User: The target is acyl carrier protein from Alphaproteobacteria, and the binder is a 94-residue minibinder.

Target sequence: MSYTTLRSFISEEFAPDISPENLSDDLDLIETGIVDSLGVLKLIAFLEGEFDLNITPDELDADLYRTIGLIEAMITSKQMKVAV

Starting binder: SDEKVIKLAFDTLNVILELAKKEAPEEAVEELKRLIKRLASLDLPAEDYRALLQIFVNDDKAERKYGLTKEELVKNMVRDFREFLEKVEKRLAQ

Predicted starting complex, target first:
Amino acid sequence: MSYTTLRSFISEEFAPDISPENLSDDLDLIETGIVDSLGVLKLIAFLEGEFDLNITPDELDADLYRTIGLIEAMITSKQMKVAV
Amino acid sequence: SDEKVIKLAFDTLNVILELAKKEAPEEAVEELKRLIKRLASLDLPAEDYRALLQIFVNDDKAERKYGLTKEELVKNMVRDFREFLEKVEKRLAQ
Repeated sequence: MSYTTLRSFISEEFAPDISPENLSDDLDLIETGIVDSLGVLKLIAFLEGEFDLNITPDELDADLYRTIGLIEAMITSKQMKVAV
Repeated sequence: SDEKVIKLAFDTLNVILELAKKEAPEEAVEELKRLIKRLASLDLPAEDYRALLQIFVNDDKAERKYGLTKEELVKNMVRDFREFLEKVEKRLAQ
């Protein structure tokens, strides 16, 4: 499953000097400073709009969005629950 | 955890304050400073911080949907934060 829109969003919004294909799945977006605290909220807003997800109050936790790998896993998990 | 949510809320408010200094009128910056101090003085439970964060998520959605400027985003966030605190303070007075 390709999450091209996620990588494009992160590149364009937070790291315009890094192309989407060069964003490693395990890059720590928070420790590197690419995504700050408001950036986490912007990312959540994007995820809800782009993937029609429901981010719960318990998921307002920056650690859940630390890497592209974690975000992709969250999208997949939530989409599987909706499809059932 | 409760501690993580509270930390995220104040970290977010500090980032919004820095954005306001760059993009919004001084009046909005000064009001935001006052609102942050009021919030800190109330020692609210974590669910209130979660509600505030969700309000800011909704403001970010509106920015993206309507193509708002950074100044417009900041003004909306300050307005919504003010209204949030008014509701909380009314609840606590009862």

What is the site like?

Advisor: It is a mostly helical surface where the target's hydrophobic Leu38, Leu41, Ile44, Ala45 and Leu60 are bordered by charged Asp36, Lys42, Glu48, Asp61 and Asp63. The binder meets it with helices 1 and 3. All structures and outcomes here come from computation, with nothing measured in an assay. Each mutant is made from and compared with the template, the best design so far.

User: Does T12Q+R64Y reduce the binder's affinity for the target?

Advisor: Yes, predicted affinity falls sharply. In the template, Thr12 on helix 1 rests against the target's Leu38 and Leu41, and Arg64 on helix 3 against its Phe9. The mutant cannot be placed reliably, so its contacts are unknown and neither change can be blamed alone.

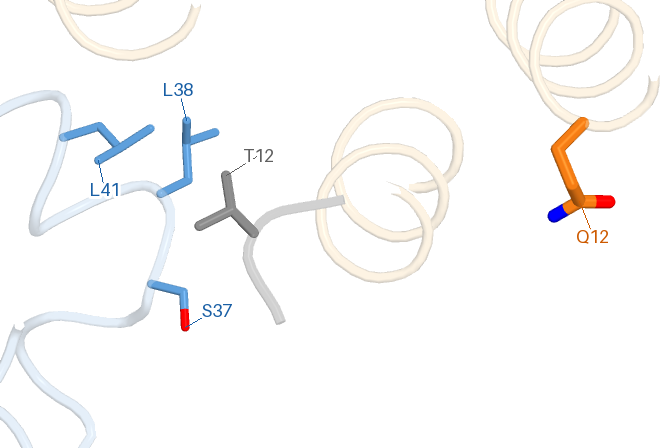
T12Q overlaid on the template's pose, with the old side chain gray, the new one orange and target Ser37, Leu38 and Leu41 blue. Here and below, any dashes link polar atoms that lie close in one sampled model; a bond that most other predictions lack is treated as absent in the text.

User: What's the verdict on V15N?

Advisor: Unfavourable, with much weaker predicted binding. Val15 on binder helix 1 lies against the target's Asp36 and Leu38. With asparagine, no dependable binding arrangement emerges; a polar amide may be a poor cover for that leucine.

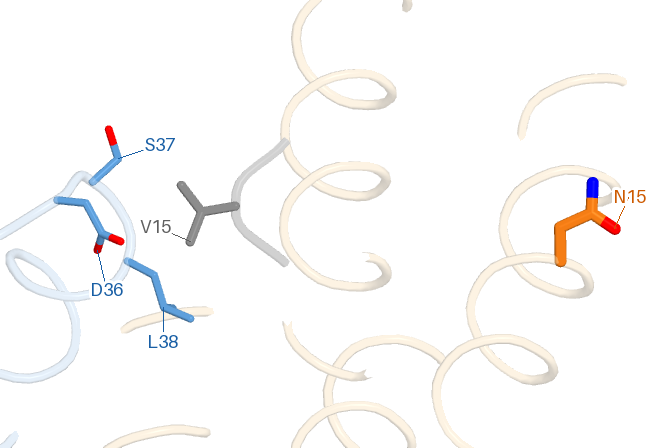
V15N overlaid on the template's pose, near target Asp36, Ser37 and Leu38.

User: Identify the impact of Q54R on binding strength.

Advisor: Predicted binding strength increases greatly. Gln54 on binder helix 3 only grazes the target's Glu48, whereas arginine forms a salt bridge with it and a hydrogen bond to the backbone of target Ile55. The longer, positive side chain probably supplies both the reach and the charge this spot needs. This mutant becomes the template.

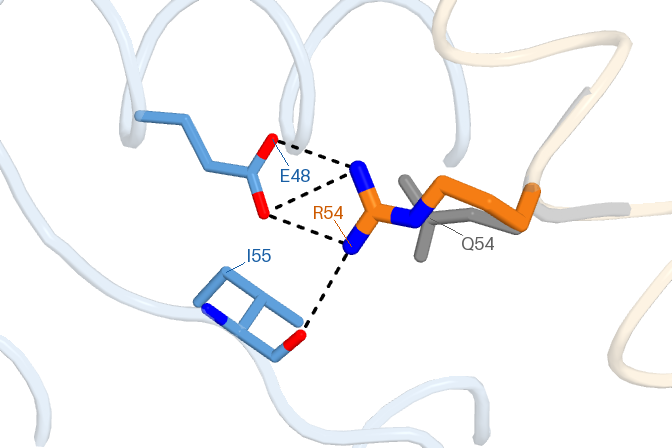
Q54R with target Glu48 and Ile55.

User: Does R54E make this a better binder?

Advisor: No, a far worse one in the prediction. Both of the arginine's polar links disappear, and glutamate merely brushes the target's Pro57 and Leu60. Its carboxylate cannot donate the backbone hydrogen bond and may be repelled by target Glu48.

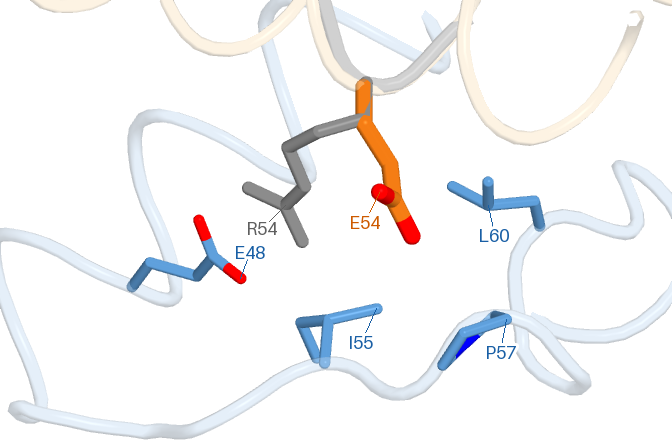
R54E with target Glu48, Ile55, Pro57 and Leu60.

User: Does R50G reduce affinity?

Advisor: Yes, computed affinity drops steeply. Arg50 on binder helix 3 leans on the target's Pro57 and hydrogen-bonds to its backbone. The mutant's placement is uncertain, but glycine removes the side chain and could also loosen the helix.

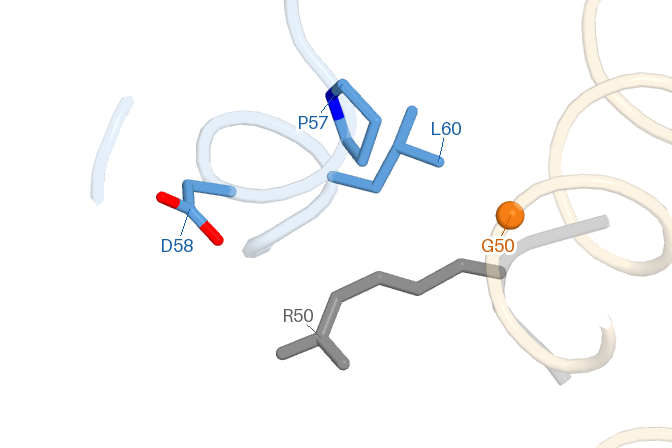
R50G overlaid on the template's pose, near target Pro57, Asp58 and Leu60.

User: What's the verdict on T69S?

Advisor: Favourable: predicted binding improves. Neither residue at this binder loop position keeps contact with the target, and binder Arg50 loses its hydrogen bond to target Pro57, so the contacts don't explain the gain. T69S joins Q54R in the template.

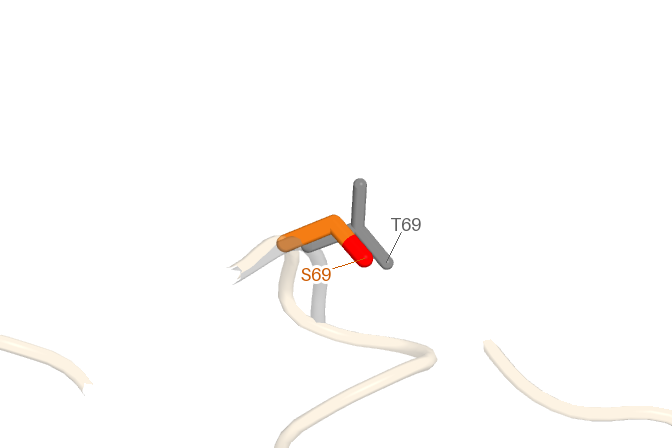
T69S, with no target residue near enough to draw.

User: Identify the impact of V15E on binding strength.

Advisor: Modelled binding strength decreases. Glutamate keeps valine's contacts with target Asp36 and Leu38 and adds Ser37, but sets a negative charge beside Asp36, a likely source of repulsion. Elsewhere, binder Thr12 loses target Leu41, while binder Asp60 gains contact with target Ala45 and loses its hydrogen bond to the target's Lys42 backbone.

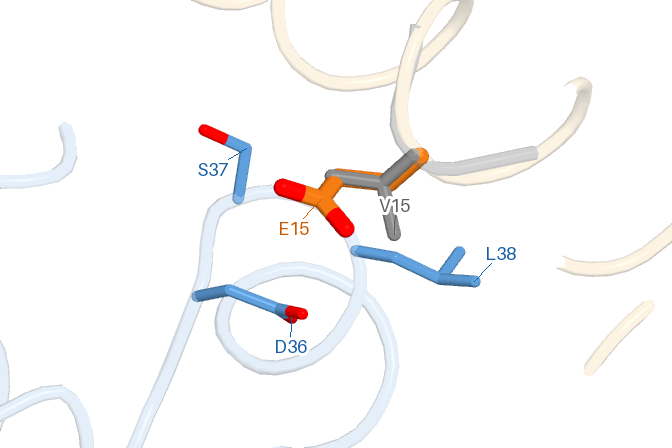
V15E with target Asp36, Ser37 and Leu38.

User: Does R54L make this a better binder?

Advisor: No, it is predicted to be worse. Leucine settles against the target's Leu60, as does binder Arg50, but the links to target Glu48 and Ile55 are gone. Hydrophobic packing apparently cannot repay the loss of arginine's salt bridge and hydrogen bond.

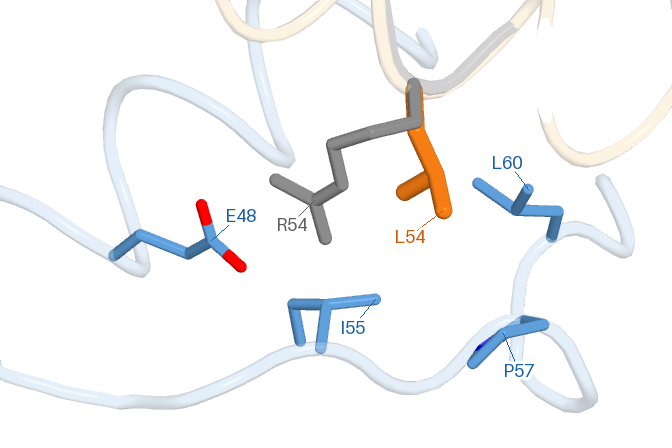
R54L with target Glu48, Ile55, Pro57 and Leu60.

User: Does T12I+K70R reduce affinity?

Advisor: Yes, expected affinity is much lower. Binder Ile12 keeps threonine's contacts with target Leu38 and Leu41 and adds Ser37; position 70, on binder helix 4, has no lasting contact before or after.

Around them, binder Leu53 loses target Leu41, and the target's Lys42 loses its hydrogen bond with binder Asp60 and salt bridge with binder Glu63. These losses may outweigh Arg50's restored bond to target Pro57 and Asp60's new packing against target Leu41 and Ala45, though neither change is tested alone.

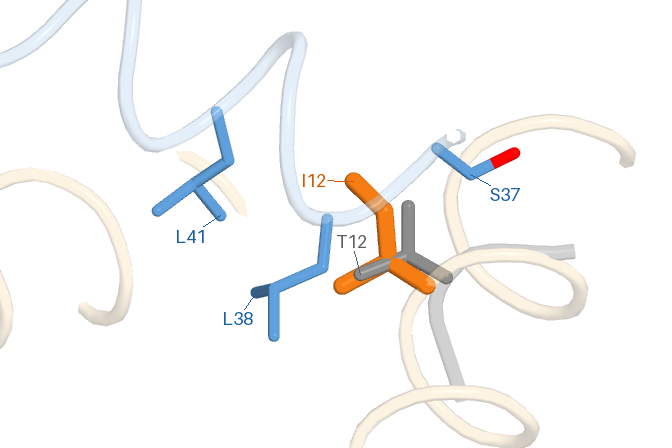
T12I with target Ser37, Leu38 and Leu41.

User: What's the verdict on V5M+L19R?

Advisor: Unfavourable, with far weaker modelled binding. Both helix 1 changes firm up marginal contacts, Met5 with target Leu60 and Arg19 with target Leu38. However, Arg19 brings a positive charge near the target's Lys42, which loses its polar links to binder Asp60 and Glu63. Binder Lys61 also stops packing against target Glu48. Repulsion is a plausible cause, but the methionine may contribute.

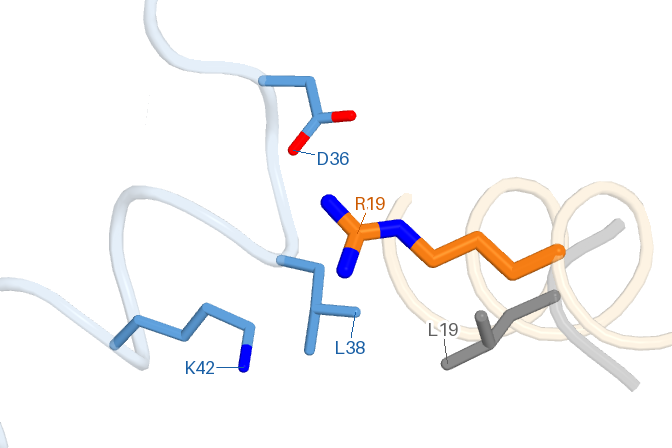
L19R with target Asp36, Leu38 and Lys42.

User: Identify the impact of V57Y on binding strength.

Advisor: Predicted binding strength decreases greatly. Val57 on binder helix 3 nestles among the target's Leu41, Ile44 and Ala45. The mutant has no trustworthy bound structure; tyrosine is probably too large for a space that suits valine.

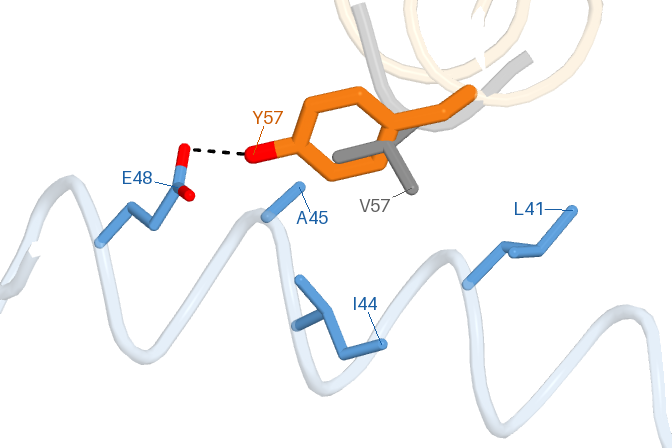
V57Y overlaid on the template's pose, near target Leu41, Ile44, Ala45 and Glu48.

User: Does L8F+D60L make this a better binder?

Advisor: Yes, it is predicted to. On binder helix 1, Leu8 touches only the target's Ser37, while phenylalanine also reaches its Val40, Leu41, Leu60 and Ala62. On helix 3, replacing Asp60 gives up a salt bridge and backbone hydrogen bond to target Lys42, and the leucine lies against both that lysine and target Leu41. Binder Glu63 loses its bridge to Lys42 too.

Broader hydrophobic contact seems to outweigh the lost polar links, although the credit cannot be divided. Both changes enter the template.

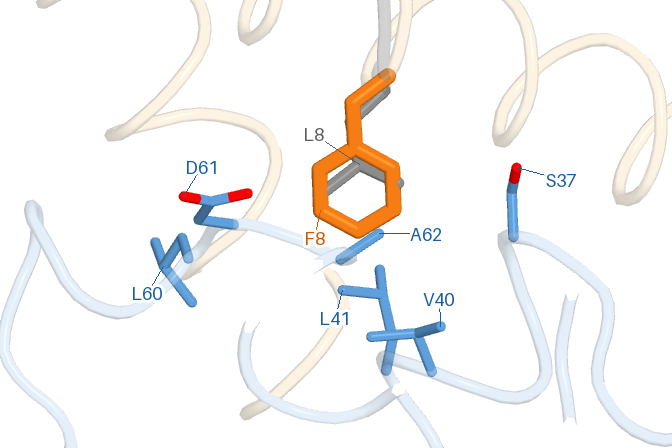
L8F with target Ser37, Val40, Leu41, Leu60, Asp61 and Ala62.

User: Does L19I+L60F reduce affinity?

Advisor: No, computed affinity seems about steady. Binder residue 19 only skims target Leu38 either way. Binder Phe60 keeps leucine's contacts with target Leu41 and Lys42 and adds Leu38, while the target's Leu41 gains binder Phe56 and loses Thr12. The reshuffling brings no clear advantage, so the template stays.

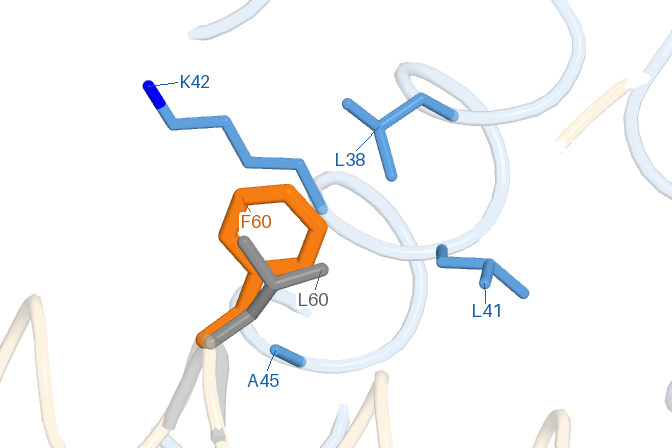
Binder L60F with target Leu38, Leu41, Lys42 and Ala45.

User: What's the verdict on R64L?

Advisor: Neutral, with predicted binding essentially unchanged. Binder Arg64 rests on target Phe46 in this template. Leucine touches the target's Lys42, Ala45 and Phe46, and binder Glu63 regains its salt bridge to Lys42. These extra contacts yield no evident benefit, and the change is not kept.

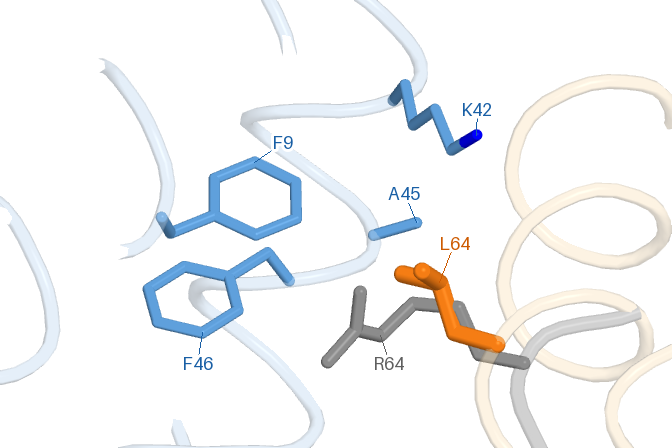
R64L with target Phe9, Lys42, Ala45 and Phe46.

User: Identify the impact of A40S on binding strength.

Advisor: Modelled binding strength is about the same. Position 40 on binder helix 2 has no persistent target contact as alanine or serine, which probably explains the tolerance. The template keeps alanine.

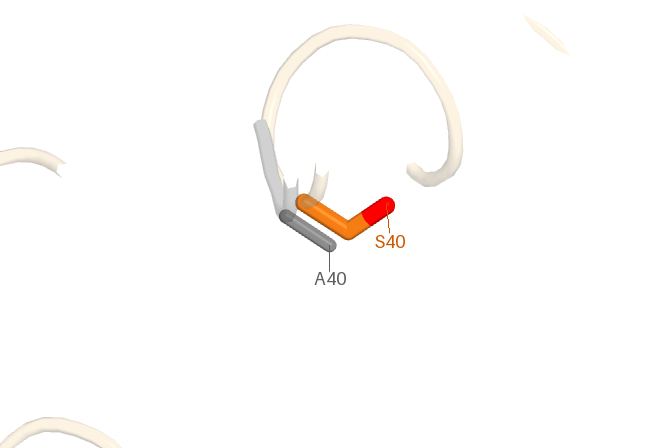
A40S, with no target residue near enough to draw.

User: Does F8K+V15D make this a better binder?

Advisor: No, the prediction is for a worse one. Binder Lys8 retains only a faint touch on target Ser37 in place of the ring's broad packing. Binder Asp15 still meets target Leu38 and gains hydrogen bonds to the Ser37 and Leu38 backbone, but puts its charge near the target's Asp36. Binder Leu53 also loses target Leu41. Lost packing and repulsion could both contribute.

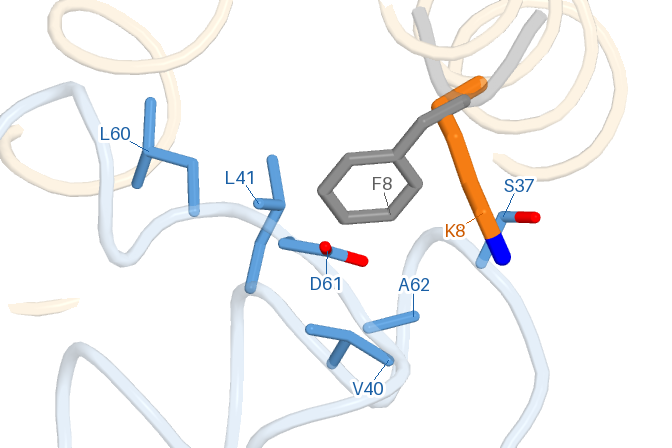
F8K with target Ser37, Val40, Leu41, Leu60, Asp61 and Ala62.

User: Does F56H+R64K reduce affinity?

Advisor: No, predicted affinity holds roughly steady. On binder helix 3, His56 sits against target Leu41, which Phe56 hardly reaches, while Lys64 lacks arginine's contact with target Phe46. Binder Phe8 adds target Asp61, and binder Leu53 adds target Leu60. The effects may be small or may cancel, and the template is unchanged.

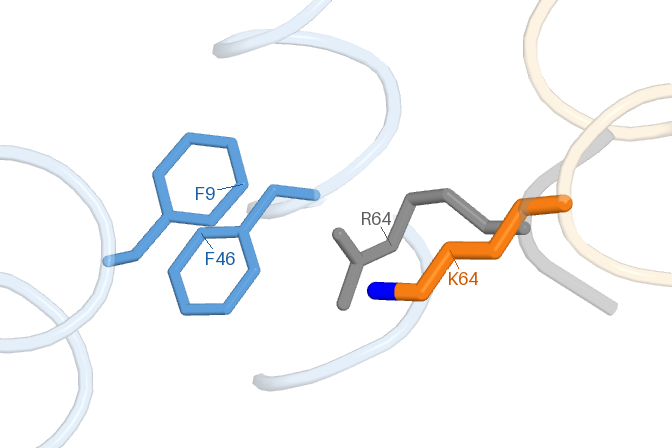
R64K with target Phe9 and Phe46.

User: Which design is best overall?

Advisor: The one carrying L8F+Q54R+D60L+T69S. It is predicted to bind far better than the starting binder, with a confidently modelled interface.

Final binder: SDEKVIKFAFDTLNVILELAKKEAPEEAVEELKRLIKRLASLDLPAEDYRALLRIFVNDLKAERKYGLSKEELVKNMVRDFREFLEKVEKRLAQ

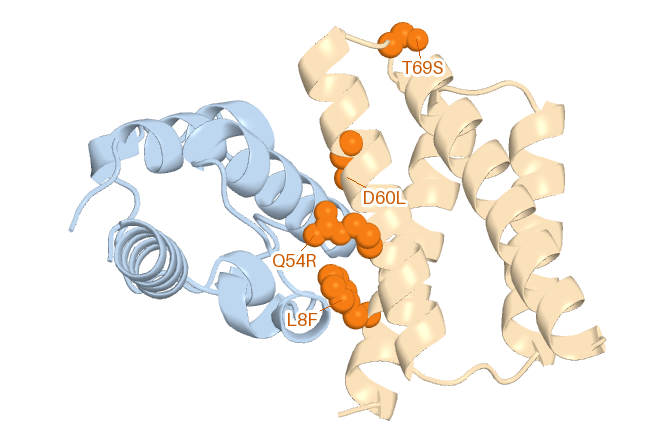
The final complex, with the target pale blue, the binder pale orange and the side chains changed by L8F+Q54R+D60L+T69S as orange spheres.

User: What does this target want from a binder?

Advisor: The predictions favour hydrophobic cover around the target's Leu38 and Leu41, with complementary charges at the rim. On binder helix 1, that means an aromatic Phe8, adopted together with binder Leu60, alongside Thr12, Val15 and Ile16. On helix 3, it means Leu53, a compact Val57 and a hydrophobic residue at 60, where phenylalanine also appears tolerated.

At the rim, binder Arg54 has the clearest support, linking to target Glu48 and Ile55 and outperforming glutamine, glutamate and leucine. Binder Arg50 hydrogen-bonds to target Pro57 in the final model. Binder Lys4 pairs with target Asp61 and Asp63, and Lys61 with target Glu48, though neither lysine is varied. Binder positions 40 and 64 tolerate the conservative serine and the hydrophobic leucine respectively, and Ser69 is favoured for no visible reason.

In the binder, the predictions argue against asparagine or an acid at 15, glycine at 50 and a bulky tyrosine at 57. Less certainly, because they come in paired changes, they also discourage lysine at 8, glutamine or isoleucine at 12, and a positive charge at 19 beside the target's Lys42.